# Side-chain changes in a minibinder against 3-hydroxyanthranilate 3,4-dioxygenase

The target is a bacterial 3-hydroxyanthranilate 3,4-dioxygenase.

Target sequence: MEPLSTYHLKQWVDANKDYFNPPFRTNRLIVSHKDFMVMILRGPNTRLDFHIEPGDEFFYQVEGDMELHLKPEGEERRQVVKIKEGEIFVCPGGLPHSPRRFENTWGLVIERKRWPGEKEEFAWFCEKCDERVLSRVVDPDNIPVQVSRVYQEFNENEELRTCRACGYVFSETPMAERLGFLATKK

Starting binder sequence: MTTEELQKMNREQLHAAFDAAFKAYEKTLEEDSEAGDNDPALEAKIDSLITLLFAIDAELKKL

Predicted complex (target, then binder):
């Protein structure tokens, strides 16, 4: 448990930036509490998958802007929320979201810790027409290995990367992005 | 593990090797994060595991 103290986010970033090595080590937990986690994230992040989790997720940009792609249920088209430096956004639980982080940007994320039995879902929505291309539910008890297997399946099977509505084909997710993303799922 | 050893593996063996290497990679990242400061031995281990993971992936792509 961390001491009862405050954190100056800009000073923390300046003191700890050598830890971060995009596309590896793109995030660091700065506070772990019984109920939630506080992380600092350094861009870039170019992964195209969407994450669906049960808890709300709080976003704040310490330095630079980001985009959060959203795919509300029942809508044909994604929504893109631009979160500017100094702004906050709360992504409701259950809403598919995909962070797009740019070079030399710094964000803060607060997530609720998952309760026993809660599951997460990963999905790819077509980058051309937003049709659901692939979706997989994973068990939080062994998320890193299960997500790694989802990426292996996605990469090895071009049919699973192909949009059935418009024919767009996703490229394989690069190993560096797989390794960087999987490290964030602790 | 050597390139020669990986080249003798079938798809199932390569997936198992990847899972094992990834598990080690994940655990080493956790140790590095908890250390608070950069630890050259942990960084070297991370680099070695990244190299191994890339080598296994390269062999999988040949199949």
């Amino acid at each position: 448990m961390e001491p009862l103290s405050t954190y100056h986010l800009k000073q923390w970033v300046d003191a700890n930036k050598d830890y971060f090595n995009p596309p590896f080590r793109t995030n660091r937990l700065i506070v772990s509490h019984k109920d939630f986690m506080v992380m600092i994230l350094r861009g870039p992040n170019t992964r195209l998958d969407f994450h669906i989790e049960p808890g709300d997720e709080f976003f704040y940009q310490v330095e630079g802007d980001m985009e959060l792609h959203l795919k509300p249920e029942g809508e044909e088209r994604r929504q893109v929320v631009k979160i500017k430096e100094g702004e906050i956004f709360v992504c409701p639980g259950g809403l598919p979201h995909s962070p797009r982080r740019f070079e030399n940007t710094w964000g803060l994320v607060i997530e609720r810790k998952r309760w026993p039995g809660e599951k997460e879902e990963f999905a790819w929505f077509c980058e051309k027409c937003d049709e659901r291309v692939l979706s997989r539910v994973v068990d939080p008890d062994n998320i890193p290995v299960q997500v790694s297997r989802v990426y292996q399946e996605f990469n090895e099977n071009e049919e699973l990367r192909t949009c059935r509505a418009c024919g767009y084909v996703f490229s394989e997710t690069p190993m560096a992005e797989r390794l960087g993303f999987l490290a964030t799922k602790k | 593990m050597t390139t020669e050893e990986l080249q003798k593996m079938n798809r199932e063996q390569l997936h198992a090797a990847f899972d094992a290497a990834f598990k080690a990679y994940e655990k080493t990242l956790e140790e590095d994060s908890e250390a608070g400061d950069n630890d050259p031995a942990l960084e070297a281990k991370i680099d070695s595991l990244i190299t191994l993971l890339f080598a296994i992936d390269a062999e999988l792509k040949k199949l």

Every structure and binding outcome described here is computed rather than measured.

## Ile46Met + Phe54Leu

The starting binder is our template until a better mutant replaces it. On its helix 3, Ile46 grazes target Arg25, while Phe54 rests against target Phe24 and Met175. According to the prediction, this mutant binds worse than the template. It cannot be placed reliably on the target. Lost aromatic packing is a plausible cause, but this mutant cannot separate the two changes.

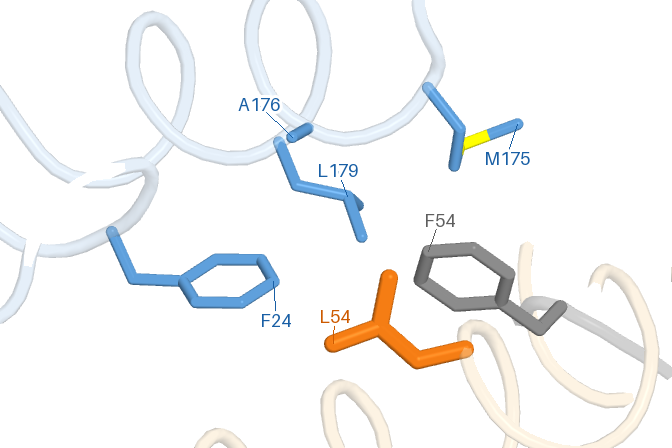
Phe54Leu, with the old side chain gray, the new one orange, and target Phe24, Met175, Ala176 and Leu179 blue. The close-ups each come from a single predicted structure, whose polar contacts are dashed; the text goes by what most predictions agree on, which may be fewer bonds.

## Asp37Tyr

Asp37, in the binder loop between helices 2 and 3, has no steady partner on the target. Our calculations indicate that Asp37Tyr is roughly neutral toward complex formation, so the template stays. The tyrosine lies against target Tyr19 and Arg28 and hydrogen-bonds to the backbone of target Leu29. The contacts do not explain why this brings no gain.

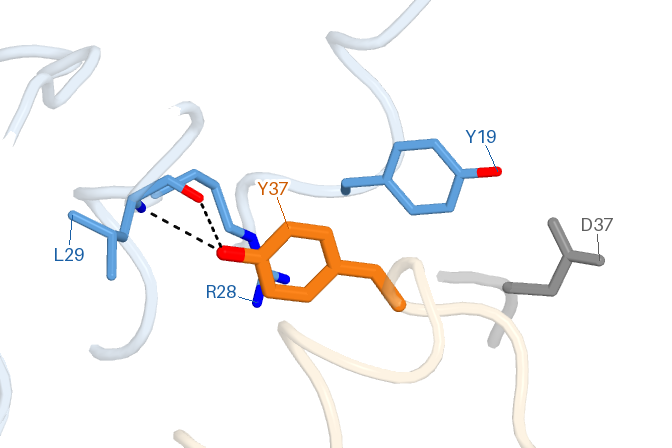
Asp37Tyr beside target Tyr19, Arg28 and Leu29.

## Phe18Met

Phe18, on binder helix 2, leans on target Met175. The predicted effect of Phe18Met is stronger binding, and this mutant becomes the template. Methionine keeps the same partner, while binder Phe22 trades target Pro144 for Met175 and Arg178, and binder Glu43 gains a salt bridge to target Arg25. A slimmer, flexible side chain probably lets the neighboring ring settle better.

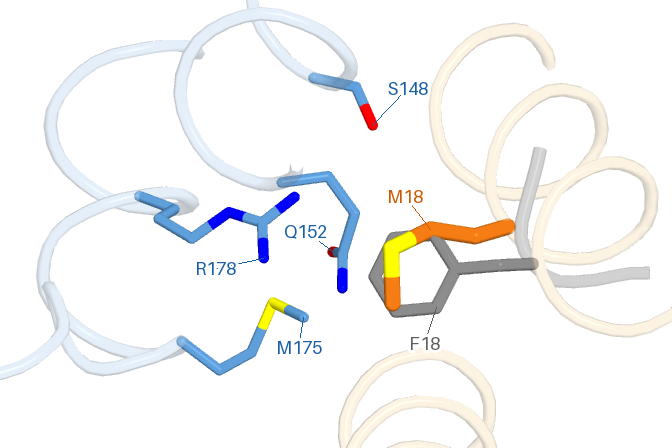
Phe18Met among target Ser148, Gln152, Met175 and Arg178.

## Phe54Leu

In the new template, binder Phe54 covers a hydrophobic patch made of target Phe24, Met175, Ala176 and Leu179. Here Phe54Leu is modeled alone, and it appears to impair binding. Leucine still reaches Phe24 and Met175 but loses the other two. Hydrophobicity alone seems insufficient without the ring's breadth, and Phe54 stays.

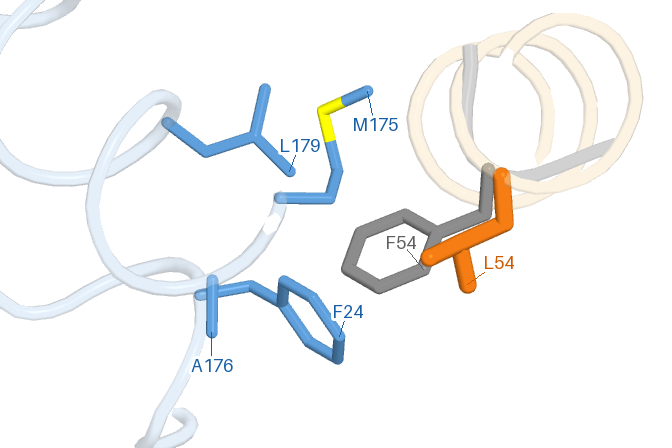
Phe54Leu against target Phe24, Met175, Ala176 and Leu179.

## Phe54Lys

The same binder ring, on the same patch, now becomes lysine. This mutant is predicted to bind far worse than the template, and no dependable pose emerges. Lysine presumably gives up the ring's packing and also brings a charge onto a nonpolar surface, where shedding water is costly.

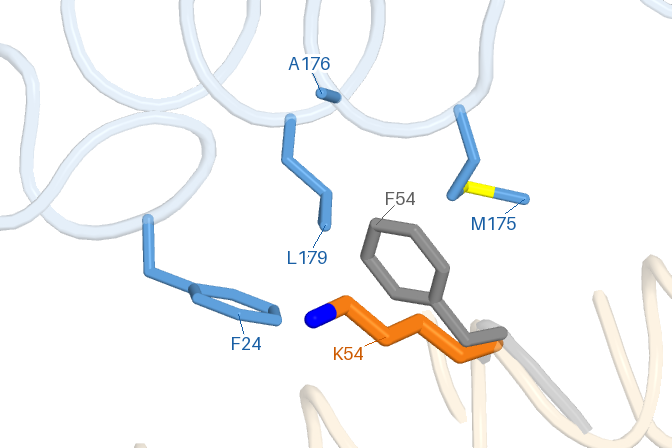
Phe54Lys laid onto the template's pose, with target Phe24, Met175, Ala176 and Leu179.

## His15Arg

His15, on binder helix 2, touches target Gln152 and hydrogen-bonds to target Glu156. The calculations indicate that His15Arg disfavors complex formation, so histidine is kept. Arginine still meets Glu156, but without the hydrogen bond, and the binder shifts. New polar contacts form farther along the helix, while binder Arg11 loses its salt bridge to Glu156 and binder Asp19 loses its packing against target Val145 and Arg149. The longer side chain may not fit the spacing that histidine spans.

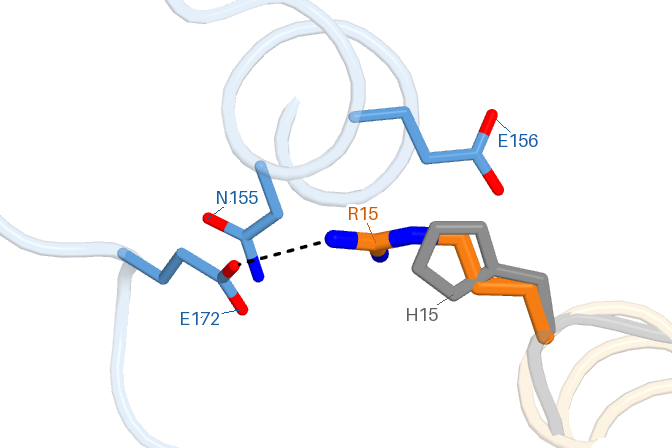
His15Arg, with the old binder laid onto the new pose, near target Asn155, Glu156 and Glu172.

## Ser33Gln

Ser33, at the end of binder helix 2, only brushes target Leu29 and Lys186. With glutamine, binding is expected to be neither stronger nor weaker, and the change is not retained. Gln33 reaches target Arg28, but a flexible polar side chain at the rim may gain too little to pay for being held still.

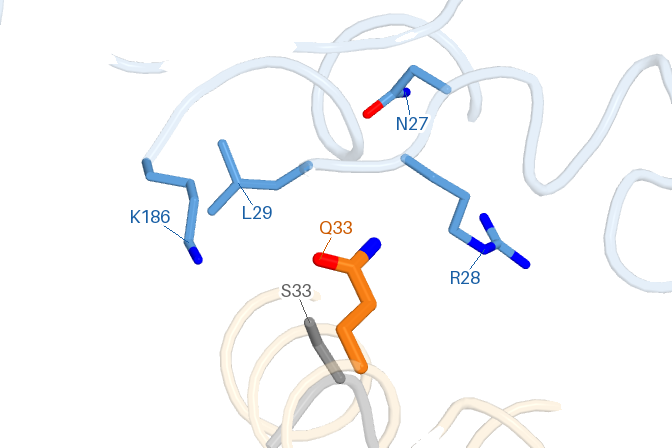
Ser33Gln, with the old binder laid onto the new pose, near target Asn27, Arg28, Leu29 and Lys186.

## Phe22Ser + Glu43Tyr

Phe22, on binder helix 2, nestles among target Ser148, Met175, Arg178, Leu179 and Leu182. Glu43, on helix 3, forms the salt bridge with target Arg25. Modeled together, the changes appear to impair binding severely, and both are dropped. There is no trustworthy pose to inspect. Serine would leave a largely hydrophobic hollow unfilled and tyrosine would remove a charge pair, so either or both could be responsible.

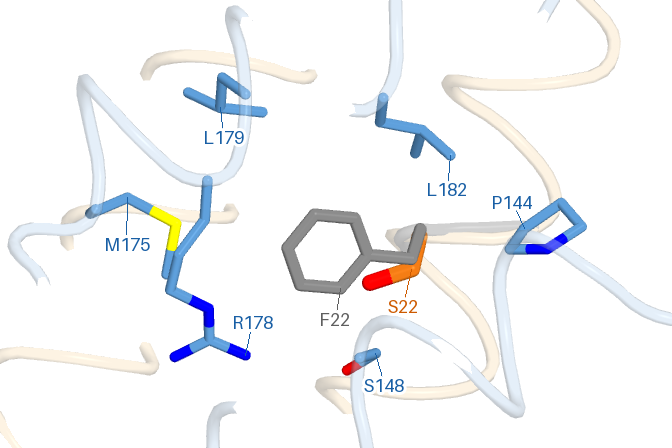
Phe22Ser laid onto the template's pose, among target Pro144, Ser148, Met175, Arg178, Leu179 and Leu182.

## Leu60Asn

Leu60, late in binder helix 3, makes only glancing contact with target Gln152 and Glu156. According to the prediction, the asparagine mutant binds far worse than the template. It has no reliable pose, and such light contacts hardly explain the loss. Leucine may help hold the binder's own helices together, a job that suits polar, helix-disfavoring asparagine poorly.

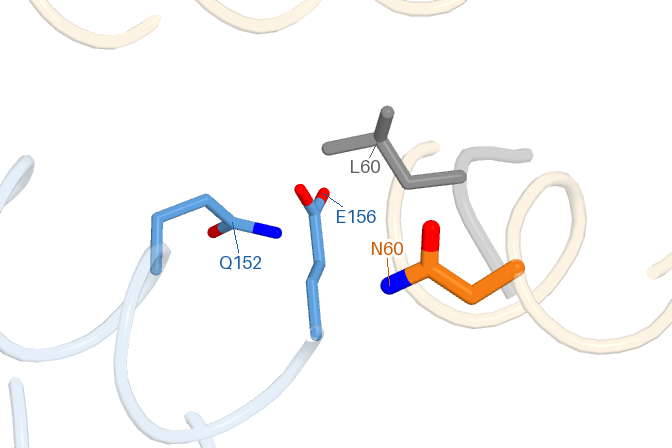
Leu60Asn laid onto the template's pose, near target Gln152 and Glu156.

## Lys23Ser + Asp37Tyr

Lys23, on binder helix 2, skims target Asn142, Pro144 and Val145, and the loop's Asp37 now just reaches target Arg28. Our calculations indicate that the pair favors complex formation, and both changes enter the template. Ser23 remains in light contact with Pro144 and Val145. Tyr37 again lies against target Tyr19 and Arg28 and bonds to the backbone of target Leu29, while binder Glu43 adds a backbone hydrogen bond with target Arg25.

The tyrosine may anchor the loop, and serine may relieve crowding. Since Asp37Tyr alone is neutral in the starting binder and Lys23Ser is untested alone, neither can take the credit.

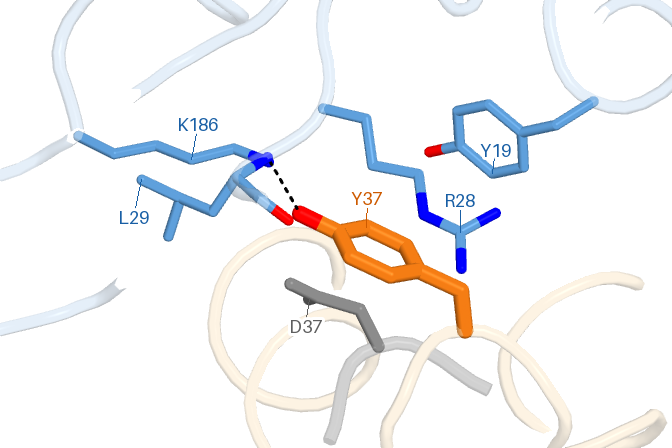
Asp37Tyr with target Tyr19, Arg28, Leu29 and Lys186.

## Glu26Gly

Glu26, on binder helix 2, sits against target Pro144. Glycine here is predicted to strengthen binding, and the change is carried forward. Gly26 scarcely meets the proline and nothing new forms, so the contacts do not explain the gain. Glycine usually costs helix stability; perhaps removing a carboxylate from beside a nonpolar ring outweighs that.

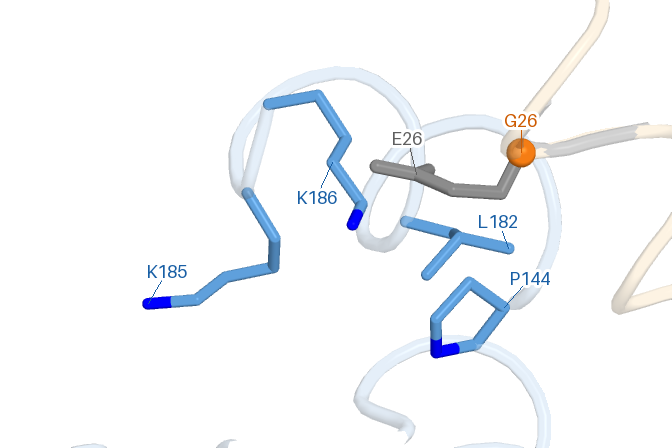
Glu26Gly near target Pro144, Leu182, Lys185 and Lys186.

## Tyr25Met

Tyr25, on binder helix 2, lies across target Leu179 and Leu182 and hydrogen-bonds to the Leu179 backbone. In the model, Tyr25Met appears to leave binding about the same, so tyrosine stays. Methionine keeps only Leu182. Binder Leu29 also picks up that residue, while binder Phe22 loses target Arg178. The added nonpolar contact may offset the losses.

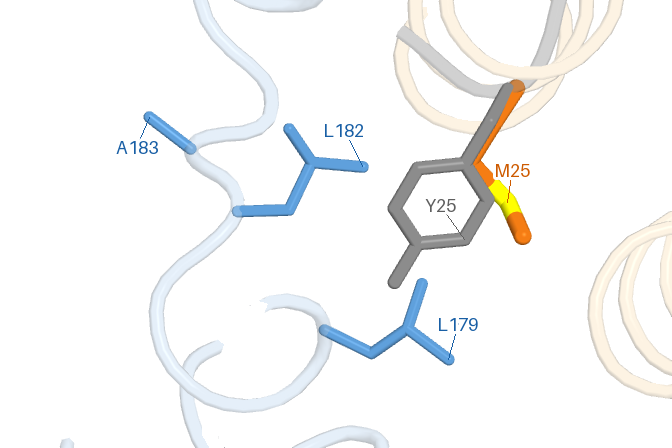
Tyr25Met against target Leu179, Leu182 and Ala183.

## Met18Trp

Binder Met18 rests on target Met175. The tryptophan mutant is predicted to bind worse than the template, which keeps its methionine. The indole itself touches more, hydrogen-bonding to target Ser148 and contacting Gln152, Met175 and Arg178. However, binder Phe22 gives up Met175 and Arg178 for target Phe181, and binder Glu43 loses its backbone hydrogen bond. As with the original phenylalanine, a bulky ring at position 18 seems to keep Phe22 from its best seat.

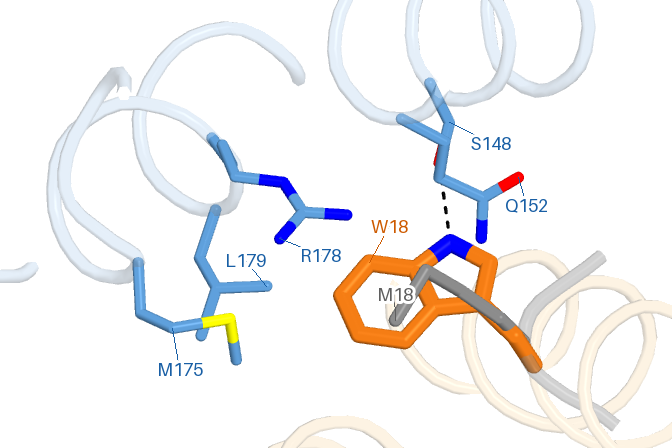
Met18Trp among target Ser148, Gln152, Met175, Arg178 and Leu179.

## Ile46Thr + Lys61Tyr

On binder helix 3, Ile46 lightly touches target Arg25, and Lys61 forms a salt bridge with target Glu172. The calculations indicate that these changes disfavor complex formation, and neither is kept. Thr46 still grazes Arg25, but Tyr61 only brushes Glu172, and the salt bridge from binder Glu43 to Arg25 disappears. The lost charge pairs are a likely cause, though each change's share is unknown.

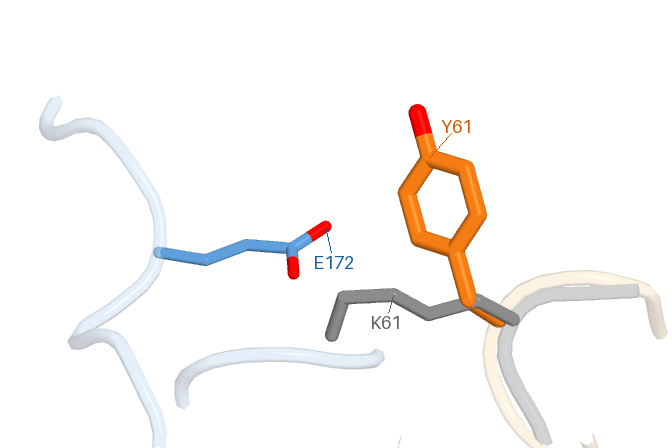
Lys61Tyr beside target Glu172.

## Ser23Ala + Asp57Glu

Binder Ser23 just reaches target Pro144 and Val145, while Asp57, on helix 3, lies against target Met175. Predicted binding gets neither stronger nor weaker, so the template stands. Both new residues keep those contacts, although binder Met18 loses target Met175 and binder Phe54 loses target Leu179. The pair is probably tolerated because one position stays small and the other acidic.

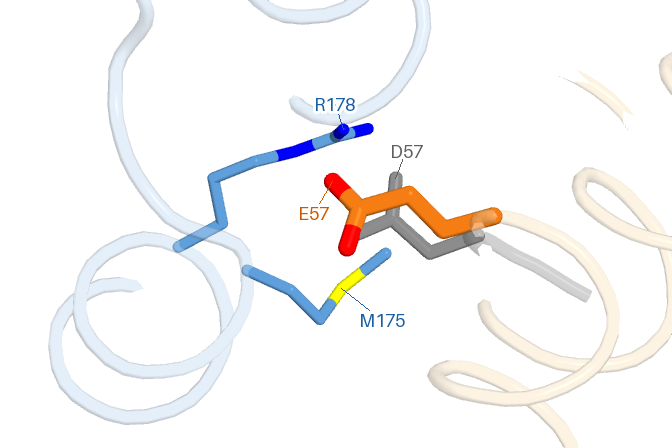
Asp57Glu beside target Met175 and Arg178.

## The resulting binder and what the target wants

The best design carries Phe18Met + Lys23Ser + Glu26Gly + Asp37Tyr and is predicted to bind far better than the starting binder.

Final sequence: MTTEELQKMNREQLHAAMDAAFSAYGKTLEEDSEAGYNDPALEAKIDSLITLLFAIDAELKKL

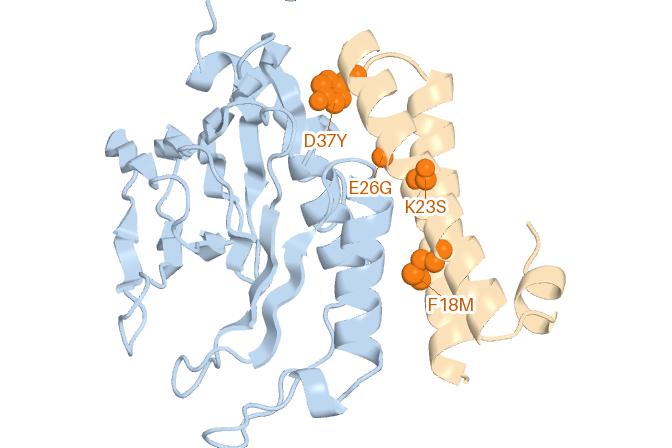
The whole final complex, with the target pale blue, the binder pale orange and the side chains that differ from the start as orange spheres.

The predictions favor a hydrophobic center over target Phe24, Met175, Leu179 and Leu182. Binder Phe22 and Phe54 supply the broad rings, supported by Ile50, Leu53 and either tyrosine or methionine at 25. Position 18 does best with flexible methionine.

Around that center, the favored design pairs binder Arg11 and His15 with target Glu156, binder Asp19 with target Arg149, binder Glu43 and Asp47 with target Arg25, and binder Lys61 with target Glu172. Facing target Pro144, the predictions prefer glycine at binder position 26. They also favor a small residue at 23 in combination with Tyr37 in the loop.

They disfavor leucine and especially lysine at binder position 54, bulky aromatics at 18, arginine at 15, and asparagine at 60, even though Leu60 hardly meets the target. The pairs Phe22Ser + Glu43Tyr and Ile46Thr + Lys61Tyr are also predicted to weaken binding. In these models, extra contacts do not by themselves make a better binder, so judge a side chain also by what it does to its neighbors.